# Reading a Nanobody Interface on an ATP-Grasp Domain Protein, Swap by Swap

The surface covered here has two faces of opposite character. One is a strand region studded with aspartates; the other is a helix carrying an arginine, a lysine and an isoleucine. A nearby loop adds a phenylalanine. The target is an ATP-grasp domain-containing protein from Hyphomicrobiales, and the binder is a nanobody, which reaches its target mainly through three loops, CDR1, CDR2 and CDR3. Every structure and every outcome below was computed; nothing was measured in a lab.

Target sequence: MAQSDFVRYSGGMTQDQDIPNNVKRAVEKVLRDRLGPAGFSGADIRADRDVDGDPILLVDVNYNFVDRPISSKITFGLPTEVRKALISLGESRFPQIRHHFNEQQKIAS

Starting nanobody, the first baseline: DVQLQASGGGSVQAGGSLRLSCVASQNLSSNYEMGWYRQVPGSQRERVALIIDDLTHYAGSVEGRFTISRDNAKNSIYLQMNNLKPEDSAVYYCRARGDKKYWGQGTQVTVSS

Folding the sequences together gives this model.
Amino acid sequence: MAQSDFVRYSGGMTQDQDIPNNVKRAVEKVLRDRLGPAGFSGADIRADRDVDGDPILLVDVNYNFVDRPISSKITFGLPTEVRKALISLGESRFPQIRHHFNEQQKIAS
Amino acid sequence: DVQLQASGGGSVQAGGSLRLSCVASQNLSSNYEMGWYRQVPGSQRERVALIIDDLTHYAGSVEGRFTISRDNAKNSIYLQMNNLKPEDSAVYYCRARGDKKYWGQGTQVTVSS
Repeated sequence: MAQSDFVRYSGGMTQDQDIPNNVKRAVEKVLRDRLGPAGFSGADIRADRDVDGDPILLVDVNYNFVDRPISSKITFGLPTEVRKALISLGESRFPQIRHHFNEQQKIAS
Repeated sequence: DVQLQASGGGSVQAGGSLRLSCVASQNLSSNYEMGWYRQVPGSQRERVALIIDDLTHYAGSVEGRFTISRDNAKNSIYLQMNNLKPEDSAVYYCRARGDKKYWGQGTQVTVSS
């Protein structure tokens, strides 16, 4: 048997498939713990592929407006922390995180 | 552009040890995931060991026998392979992944009975 950590796919449908609830909860916990001060309101997590065709978890992060400037460093190290949580659960897909800040949100320099 | 140079492969008898090295041509931050993969002809590459920041993770078939480590001052990662078995024979590749992906050239490990 091949000893591979490749994620197996059930075909050409990638979006809603094969994301265990414990993986979603772990990602959401990391996001909430790190992004709470920035107004974190939730995330959408989907299976997808990057531009090279490698499997990923696409993580779209949503925010409420916070009536104060948010540190420009609030997301530093976040991809690493998410990846560490994924590895700890045996999740082989790499996280790609996209941040959807409110357009009026002020960012401190 | 970053290049990875893997070395340290060779032939050993079962029960023996080898240490693989992988040197990056530029400093990669500690937030890059570094790792070792191996491939037997005709099969897909399989993950053997990862290191990201302070977390390590191993394939079940090598846990307890292999140790990955990182020396950021030397832009290097290592794989200490102990108690080698014939099924560990493969070409070993190092990989770096962060905002970009890099593969090293392979180094052959051959374990004879």

In the starting model, CDR3 faced the acidic strand: the binder's Arg97 and Lys101 paired with target Asp50, and Lys101 also with Asp52 and Asp54. CDR2 lay along the helix, with Leu50, Ile52, Leu55 and His57 against its side chains and Asp53 and Asp54 near target Lys84. Glu33 in CDR1 paired with target Arg83. Both proteins have an Asp54, so each mention says whose it is.

Design 1. The swaps were p.Glu33Asp+p.Leu50Phe+p.Ile52Leu+p.Lys101Arg. Glu33 bridged target Arg83 and touched Phe94, Leu50 met Ile87, Ile52 met Thr80 and Arg83, and Lys101 bridged three aspartates. The design came out behind in the prediction, so the baseline stood. The pose shifted: Asp33 kept Arg83 but not Phe94, Arg101 kept Asp50 and Asp52 but not Asp54, and the binder's Asp54 lost Lys84. New contacts from Phe50, Leu52 and Arg47 did not make up for this. Asp33's shorter side chain may explain the missing Phe94 contact.

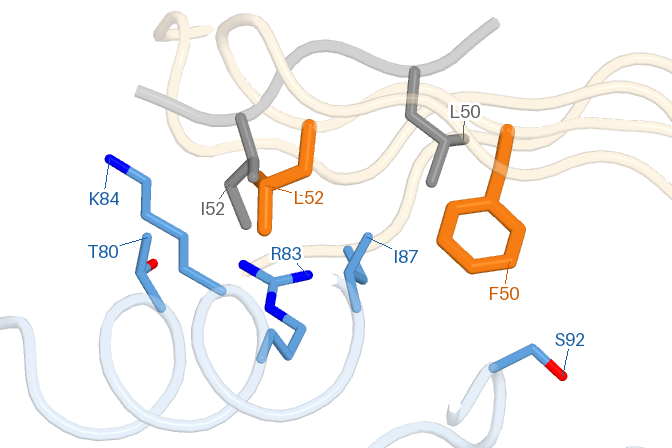
Close-up of p.Ile52Leu and p.Leu50Phe (old side chains gray, new ones orange, target residues blue), with target Thr80, Arg83, Lys84, Ile87 and Ser92. The close-ups each come from a single predicted structure, whose polar contacts are dashed; the description keeps to bonds found in a majority of the models.

Design 2. Here p.Glu33Arg reversed the charge facing target Arg83, while p.Asp54Glu lengthened a CDR2 acid that paired with target Lys84. The pair was predicted to weaken binding greatly, and neither swap was kept. The model gave no reliable placement, so new contacts can't be read. Two positive charges meeting at Arg83 is a likely problem, since Glu54 at least kept its sign.

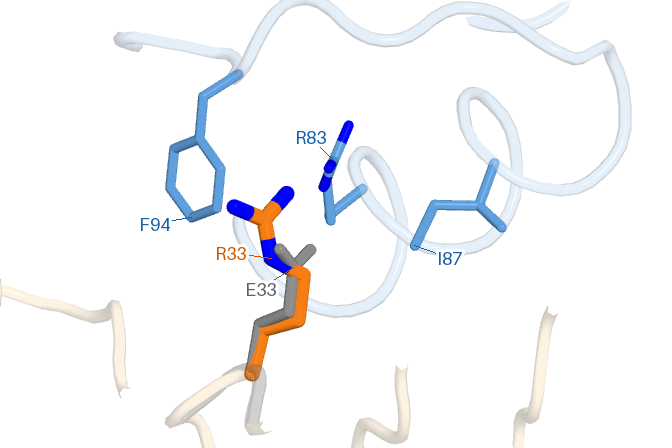
Close-up of p.Glu33Arg, laid onto the earlier design's pose, with target Arg83, Ile87 and Phe94.

Design 3. In CDR2, p.His57Glu replaced a residue resting on target Ile87; in CDR3, p.Arg97Phe replaced one that bridged Asp50 and lay against Phe94. Computed binding went down, and the baseline was unchanged. The docked position was too uncertain to show what the new side chains did. Phenylalanine could still suit Phe94, but it has no charge to offer Asp50, which probably counted against it.

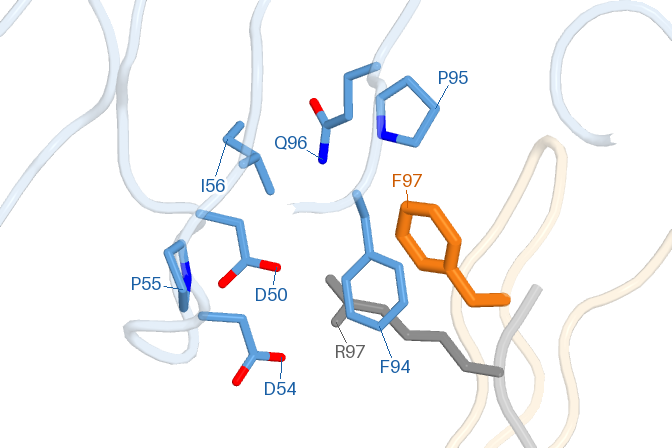
Close-up of p.Arg97Phe, with target Asp50, Asp54, Pro55, Ile56, Phe94, Pro95 and Gln96.

Design 4. Two neighbors in CDR2 changed: p.Ile52Ser+p.Asp53Thr. Ile52 packed against target Thr80 and Arg83; Asp53 bridged Lys84, although it also sat near the like-charged Glu81. The double swap was predicted to be severely damaging and was dropped. No dependable contacts came with it. Serine is smaller and more polar than isoleucine, and threonine cannot supply the negative charge Lys84 had, so both losses may have contributed.

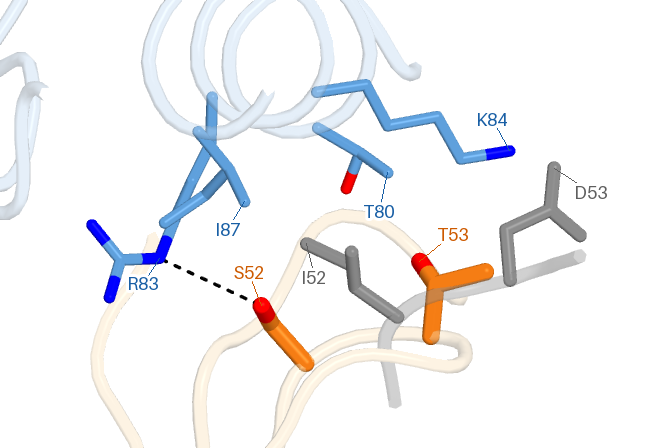
Close-up of p.Ile52Ser and p.Asp53Thr, with target Thr80, Arg83, Lys84 and Ile87.

Design 5. Position 52 changed again, now with its neighbor's neighbor: p.Ile52Thr+p.Asp54Glu. As before, Ile52 leaned on target Thr80 and Arg83, and the binder's Asp54 paired with Lys84. The prediction placed this design behind the baseline, which remained in use. Glu54 preserved the Lys84 bridge, and the backbone of Asn31 gained a hydrogen bond to Thr80. Thr52, however, made only slight contact with Ile87, so the lost greasy packing is the likelier weakness.

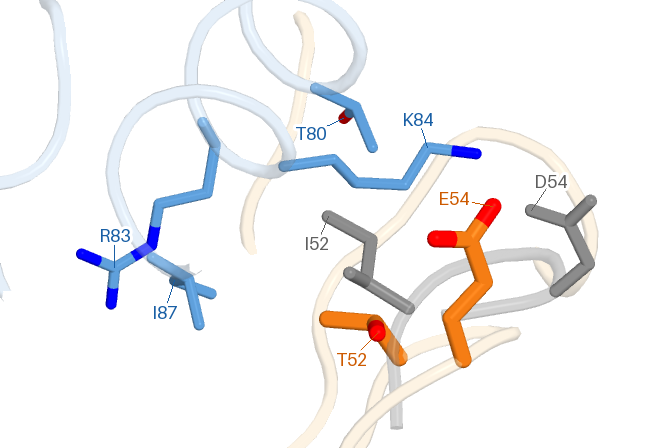
Close-up of p.Ile52Thr and p.Asp54Glu, with target Thr80, Arg83, Lys84 and Ile87.

Design 6. CDR3 gave up both of its positive charges facing the strand through p.Arg97Trp+p.Lys101Leu. Arg97 had bridged target Asp50 and touched Phe94; Lys101 had bridged Asp50, Asp52 and Asp54. This was predicted to destabilize the complex strongly, and the baseline held. The model settled on no trustworthy pose. A cluster of aspartates left without positive partners is the simplest explanation, though the two swaps can't be separated.

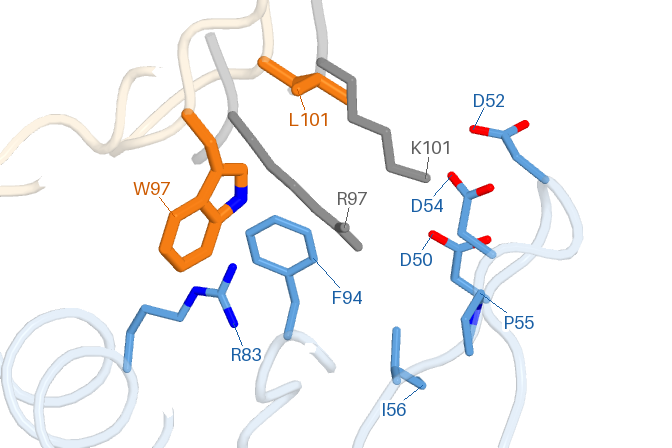
Close-up of p.Arg97Trp and p.Lys101Leu, with target Asp50, Asp52, Asp54, Pro55, Ile56, Arg83 and Phe94.

Design 7. Four swaps came together: p.Asp53Tyr+p.Asp54Ser in CDR2 and p.Arg97Val+p.Gly98Lys in CDR3. Both binder aspartates had paired with target Lys84, Arg97 with Asp50, and Gly98 had only grazed Phe94. Computed binding went down sharply, and none of the four was carried forward. With the placement unclear, blame can't be assigned. Charge was removed on both faces, and Lys98 may not have stood in for Arg97 from the next position along.

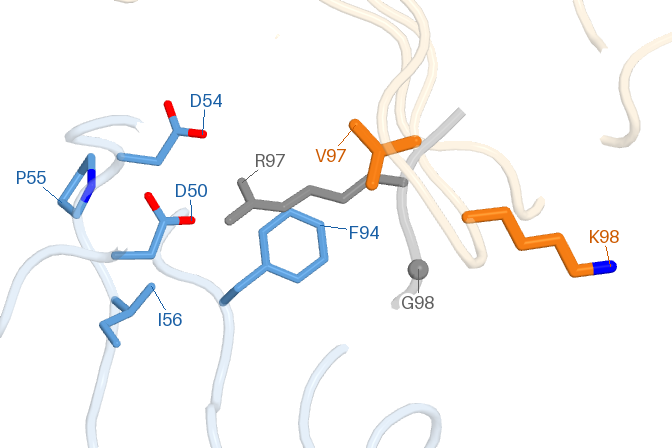
Close-up of p.Arg97Val and p.Gly98Lys, with target Asp50, Asp54, Pro55, Ile56 and Phe94.

Design 8. All three loops changed in p.Asn31Gln+p.Leu55Pro+p.Arg95Lys+p.Arg97Pro. Asn31 lightly touched target Thr80, Leu55 packed on Lys84 and Ile87, Arg95 bridged target Asp54, and Arg97 held Asp50 and Phe94. The set was predicted to be heavily damaging, leaving the baseline as it was. No contacts could be assigned with confidence. Proline is rigid and uncharged, so placing it in two contacting loops is a plausible cause.

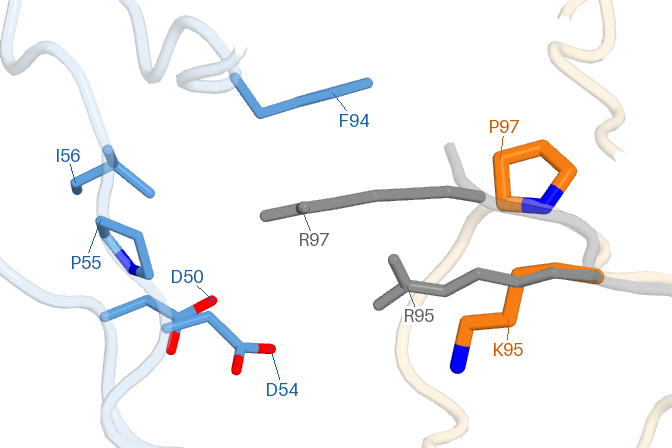
Close-up of p.Arg97Pro and p.Arg95Lys, laid onto the earlier design's pose, with target Asp50, Asp54, Pro55, Ile56 and Phe94.

Design 9. The swaps were p.Asn31Asp+p.Leu55Val+p.Arg97Asn+p.Lys101Val. They altered the light touch on target Thr80, the packing on Lys84 and Ile87, and both CDR3 residues that bridged the aspartates. The design fell far behind in the prediction and was set aside. Its pose was too doubtful to interpret. Losing both positive charges opposite the acidic strand is again a reasonable suspect, but four swaps moved at once.

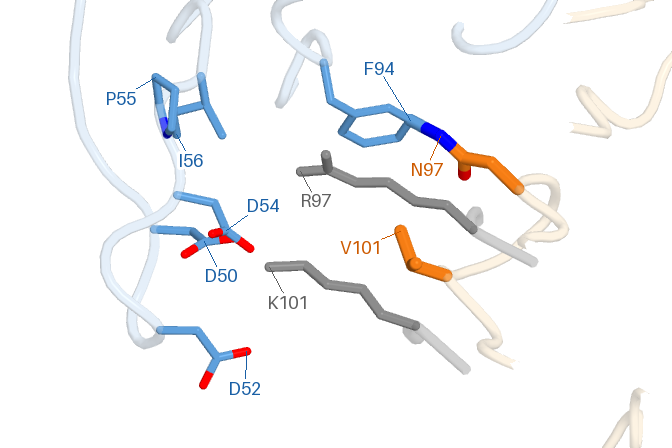
Close-up of p.Arg97Asn and p.Lys101Val, with target Asp50, Asp52, Asp54, Pro55, Ile56 and Phe94.

Design 10. Two CDR2 residues that both rested on target Ile87 were replaced in p.Leu50Lys+p.His57Tyr. The result was predicted to weaken binding, and the baseline stayed. The nanobody adopted a different pose, in which Lys50 and Tyr57 both lay against target Tyr9, Lys50 hydrogen-bonded to Ser92, and Tyr57 also packed there. Neither residue still packed on Ile87; a charged lysine is a poor match for that greasy side chain.

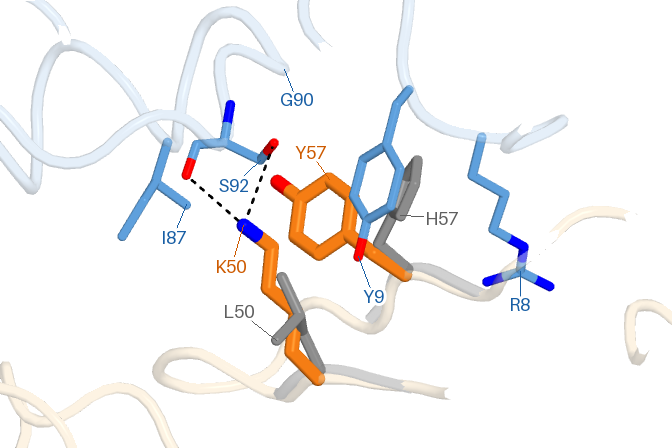
Close-up of p.His57Tyr and p.Leu50Lys, with the old binder laid onto the new pose and target Arg8, Tyr9, Ile87, Gly90 and Ser92.

Design 11. Three tyrosines and a glycine arrived in p.Glu33Tyr+p.Leu50Tyr+p.Asp54Gly+p.Arg97Tyr. The old residues had, in order, bridged target Arg83, packed on Ile87, bridged Lys84, and bridged Asp50. Binding was predicted to be much weaker, so all four were discarded. The model offered no firm contacts. Tyrosine can pack and hydrogen-bond, but three charged partners vanished together, which probably outweighed any aromatic gain.

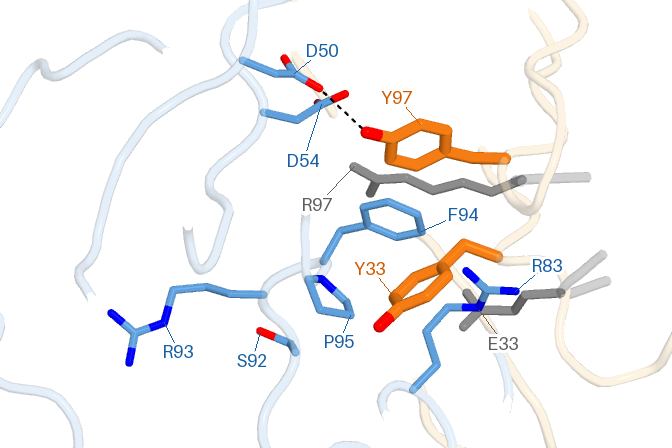
Close-up of p.Arg97Tyr and p.Glu33Tyr, with target Asp50, Asp54, Arg83, Ser92, Arg93, Phe94 and Pro95.

Design 12. Two conservative CDR2 swaps were paired: p.Ile52Leu+p.Thr56Ser. Ile52 packed on target Thr80 and Arg83, while Thr56 had no lasting contact with the target. This design came out ahead in the prediction, and both swaps entered the baseline. Leu52 kept its two partners and added Lys84 and Ile87, and Arg47 newly packed on Ser92. The broader greasy contact may have helped; Ser56 still touched nothing steadily, and its share is unknown.

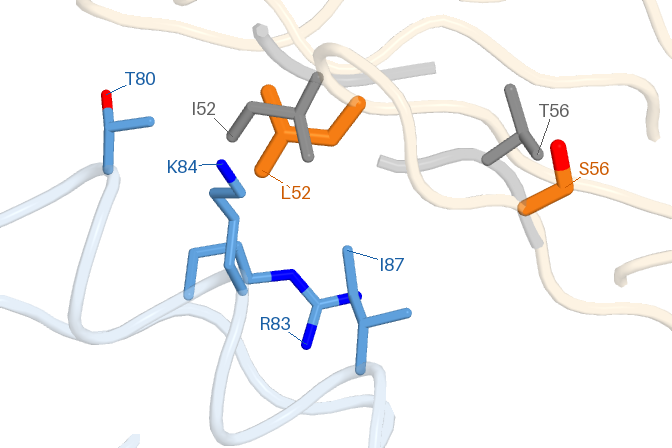
Close-up of p.Ile52Leu and p.Thr56Ser, with target Thr80, Arg83, Lys84 and Ile87.

Design 13. On the updated baseline, p.Glu33Asp shortened the acid that bridged target Arg83 and touched Phe94, and p.Arg97Val removed the CDR3 charge that bridged Asp50. The complex was predicted to be strongly destabilized, and the baseline did not move. Its placement was unreliable. Asp33 retained a negative charge, whereas Val97 had nothing to pair with Asp50, making the latter the likelier, though unproven, culprit.

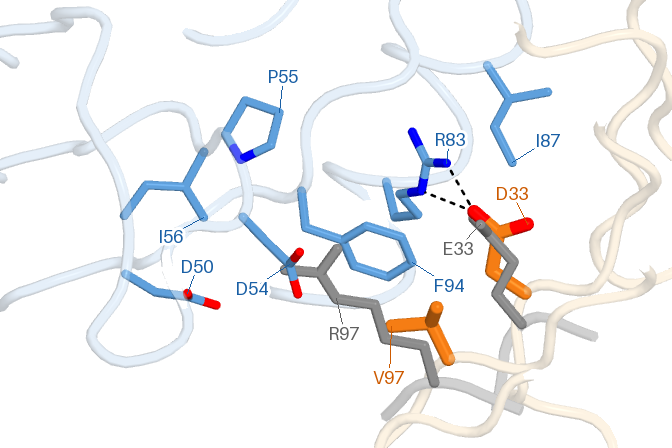
Close-up of p.Arg97Val and p.Glu33Asp, with target Asp50, Asp54, Pro55, Ile56, Arg83, Ile87 and Phe94.

Design 14. The pair p.Leu50Tyr+p.Arg97His put rings in place of a residue on target Ile87 and one shared between Asp50 and Phe94. Computed binding went down, and neither swap was adopted. Tyr50 still packed on Ile87 and His97 on Phe94, but the Asp50 bridge was gone, as was the one between the binder's Asp54 and Lys84. Fewer charge pairs, despite preserved packing, fit the result.

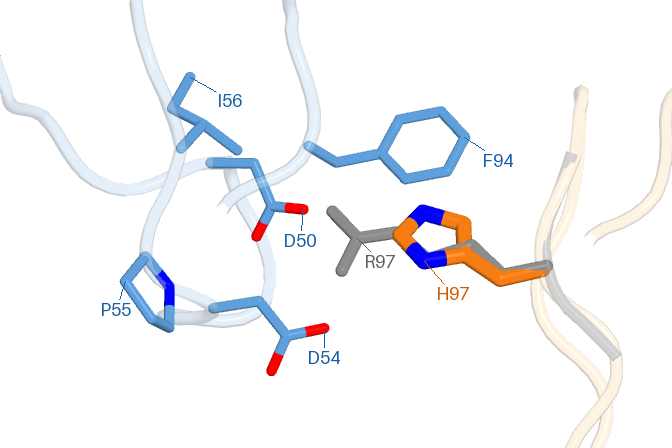
Close-up of p.Arg97His, with target Asp50, Asp54, Pro55, Ile56 and Phe94.

Design 15. This set was p.Glu33Ile+p.Leu52Val+p.His57Glu+p.Arg97Phe. Glu33 and Arg97 made their usual bridges to target Arg83 and Asp50, Leu52 packed along the helix, and His57 grazed Ile87 and Gly90. The design was predicted to be disadvantageous, so the baseline persisted. In a shifted pose, Ile33 packed on Thr80, Arg83 and Phe94, and Glu57 took over the Arg83 bridge. Nothing replaced the Asp50 bridge, and both binder aspartates lost Lys84, a likely net cost in charge pairing.

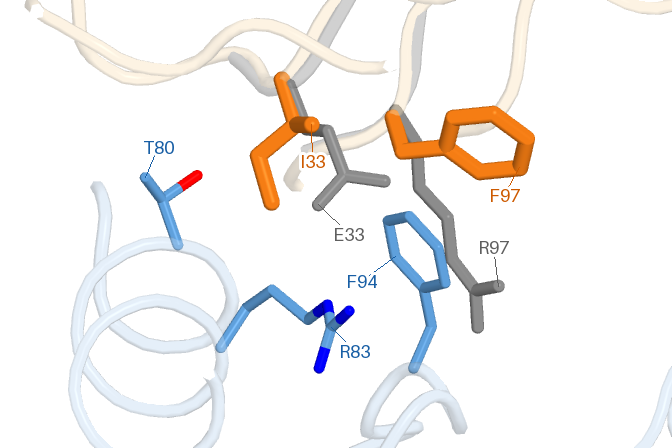
Close-up of p.Arg97Phe and p.Glu33Ile, with the old binder laid onto the new pose and target Thr80, Arg83 and Phe94.

Design 16. The swaps were p.Asn31Leu+p.Glu33Tyr+p.Leu55Lys+p.Gly98Tyr. Asn31 packed on and hydrogen-bonded to target Thr80, Glu33 bridged Arg83 and touched Phe94, Leu55 packed on Lys84, and Gly98 touched nothing steadily. Binding was predicted to be far weaker, and the set was rejected. In a different pose, Tyr33 met Asp54, Pro55 and Phe94 of the target, but Leu31 and Lys55 made no steady contact. A lysine near Lys84 would likely be repelled.

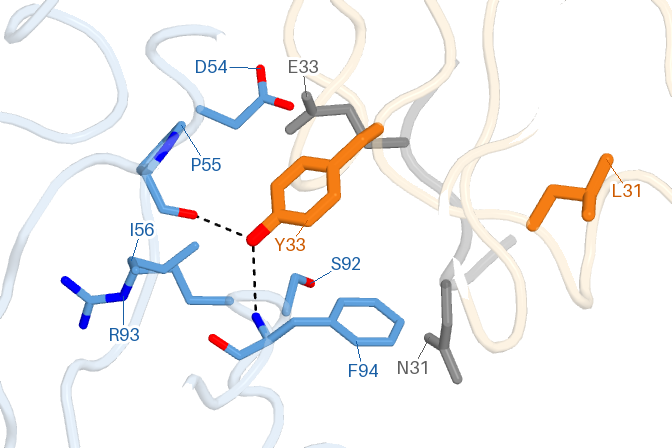
Close-up of p.Glu33Tyr and p.Asn31Leu, with the old binder laid onto the new pose and target Asp54, Pro55, Ile56, Ser92, Arg93 and Phe94.

Design 17. With p.Leu50Lys+p.Lys101His, the residue on target Ile87 became charged, and the one bridging Asp50, Asp52 and Asp54 became histidine. The design landed far behind in the prediction, and the baseline was retained. The pose was different: Lys50 hydrogen-bonded to the backbone of Ser92 but sat close to like-charged Arg83, and His101 found no steady partner. Losing the three aspartate bridges is probably the larger cost.

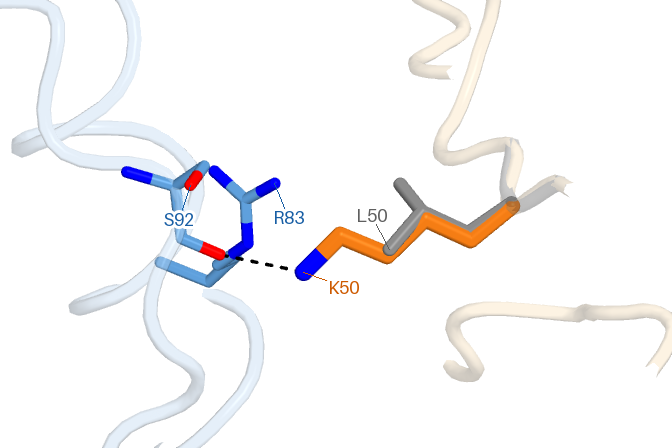
Close-up of p.Leu50Lys, with the old binder laid onto the new pose and target Arg83 and Ser92.

Design 18. The four swaps were p.Tyr32Gln+p.Leu52Val+p.Asp54Ser+p.Arg95Gln. Tyr32 had no steady contact, Leu52 packed on target Thr80, Arg83, Lys84 and Ile87, the binder's Asp54 bridged Lys84, and Arg95 bridged target Asp54. The set was predicted to strengthen binding, and all four joined the baseline. Yet visible contacts shrank: Val52 kept only Lys84, the other three new residues touched nothing steadily, and Glu33 and Arg47 lost packing. The contacts don't explain the gain.

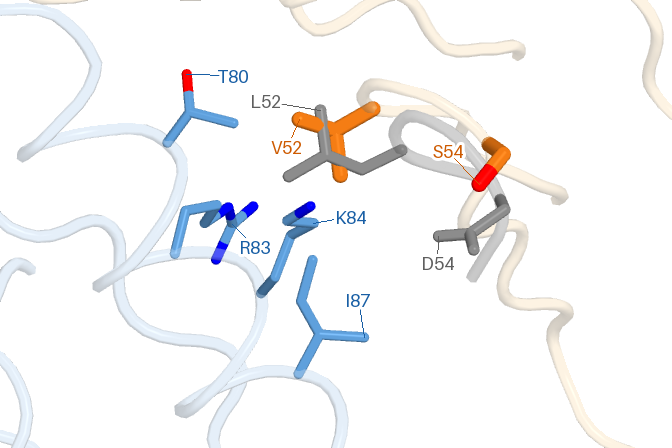
Close-up of p.Leu52Val and p.Asp54Ser, with target Thr80, Arg83, Lys84 and Ile87.

Design 18 was the best overall, and its predicted binding is far stronger than the starting nanobody's, though its modelled interface is only moderately confident. Relative to the start it carries p.Tyr32Gln+p.Ile52Val+p.Asp54Ser+p.Thr56Ser+p.Arg95Gln.

Final nanobody: DVQLQASGGGSVQAGGSLRLSCVASQNLSSNQEMGWYRQVPGSQRERVALIVDSLSHYAGSVEGRFTISRDNAKNSIYLQMNNLKPEDSAVYYCQARGDKKYWGQGTQVTVSS

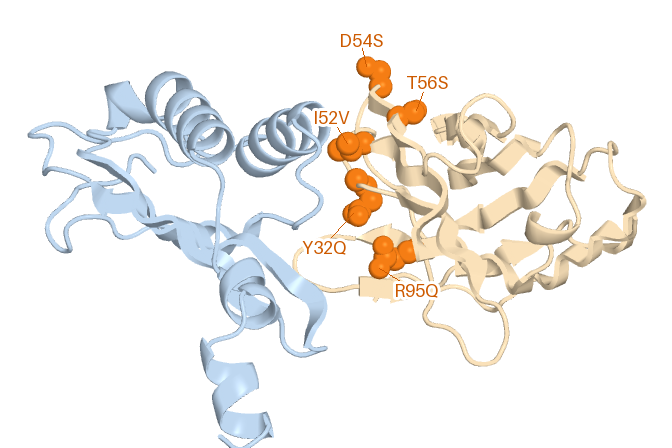
The whole final complex, with the target pale blue, the binder pale orange, and side chains that differ from the start shown as orange spheres.

What does this target want from a binder? The predictions favor positive charge facing the acidic strand. Arginine at 97 pairs with target Asp50 and packs on Phe94, and no replacement tried there came out ahead, whether aromatic, aliphatic or polar. Lysine at 101 reaches Asp50, Asp52 and Asp54; even the arginine version sat in a losing set. By contrast, Arg95's bridge looks dispensable, since glutamine there was part of the best design.

Facing the helix, the predictions favor an acid at 33 for Arg83 and at 53 for Lys84. The acid at 54 seems less necessary: serine appeared in one losing set and in the best one. Leucine at 50 and 55 and histidine at 57 suit the area around Ile87, and none of their replacements advanced. Position 52 favors an aliphatic side chain, with leucine and valine both found in winning sets and serine and threonine only in losing ones.

What to avoid, then, is stripping positive charge from 97 and 101, placing positive charge near Arg83 and Lys84, or making position 52 polar. Most swaps were tested in company, so these are leanings rather than rules. The best design also shows that counting visible contacts alone would not have predicted the ranking.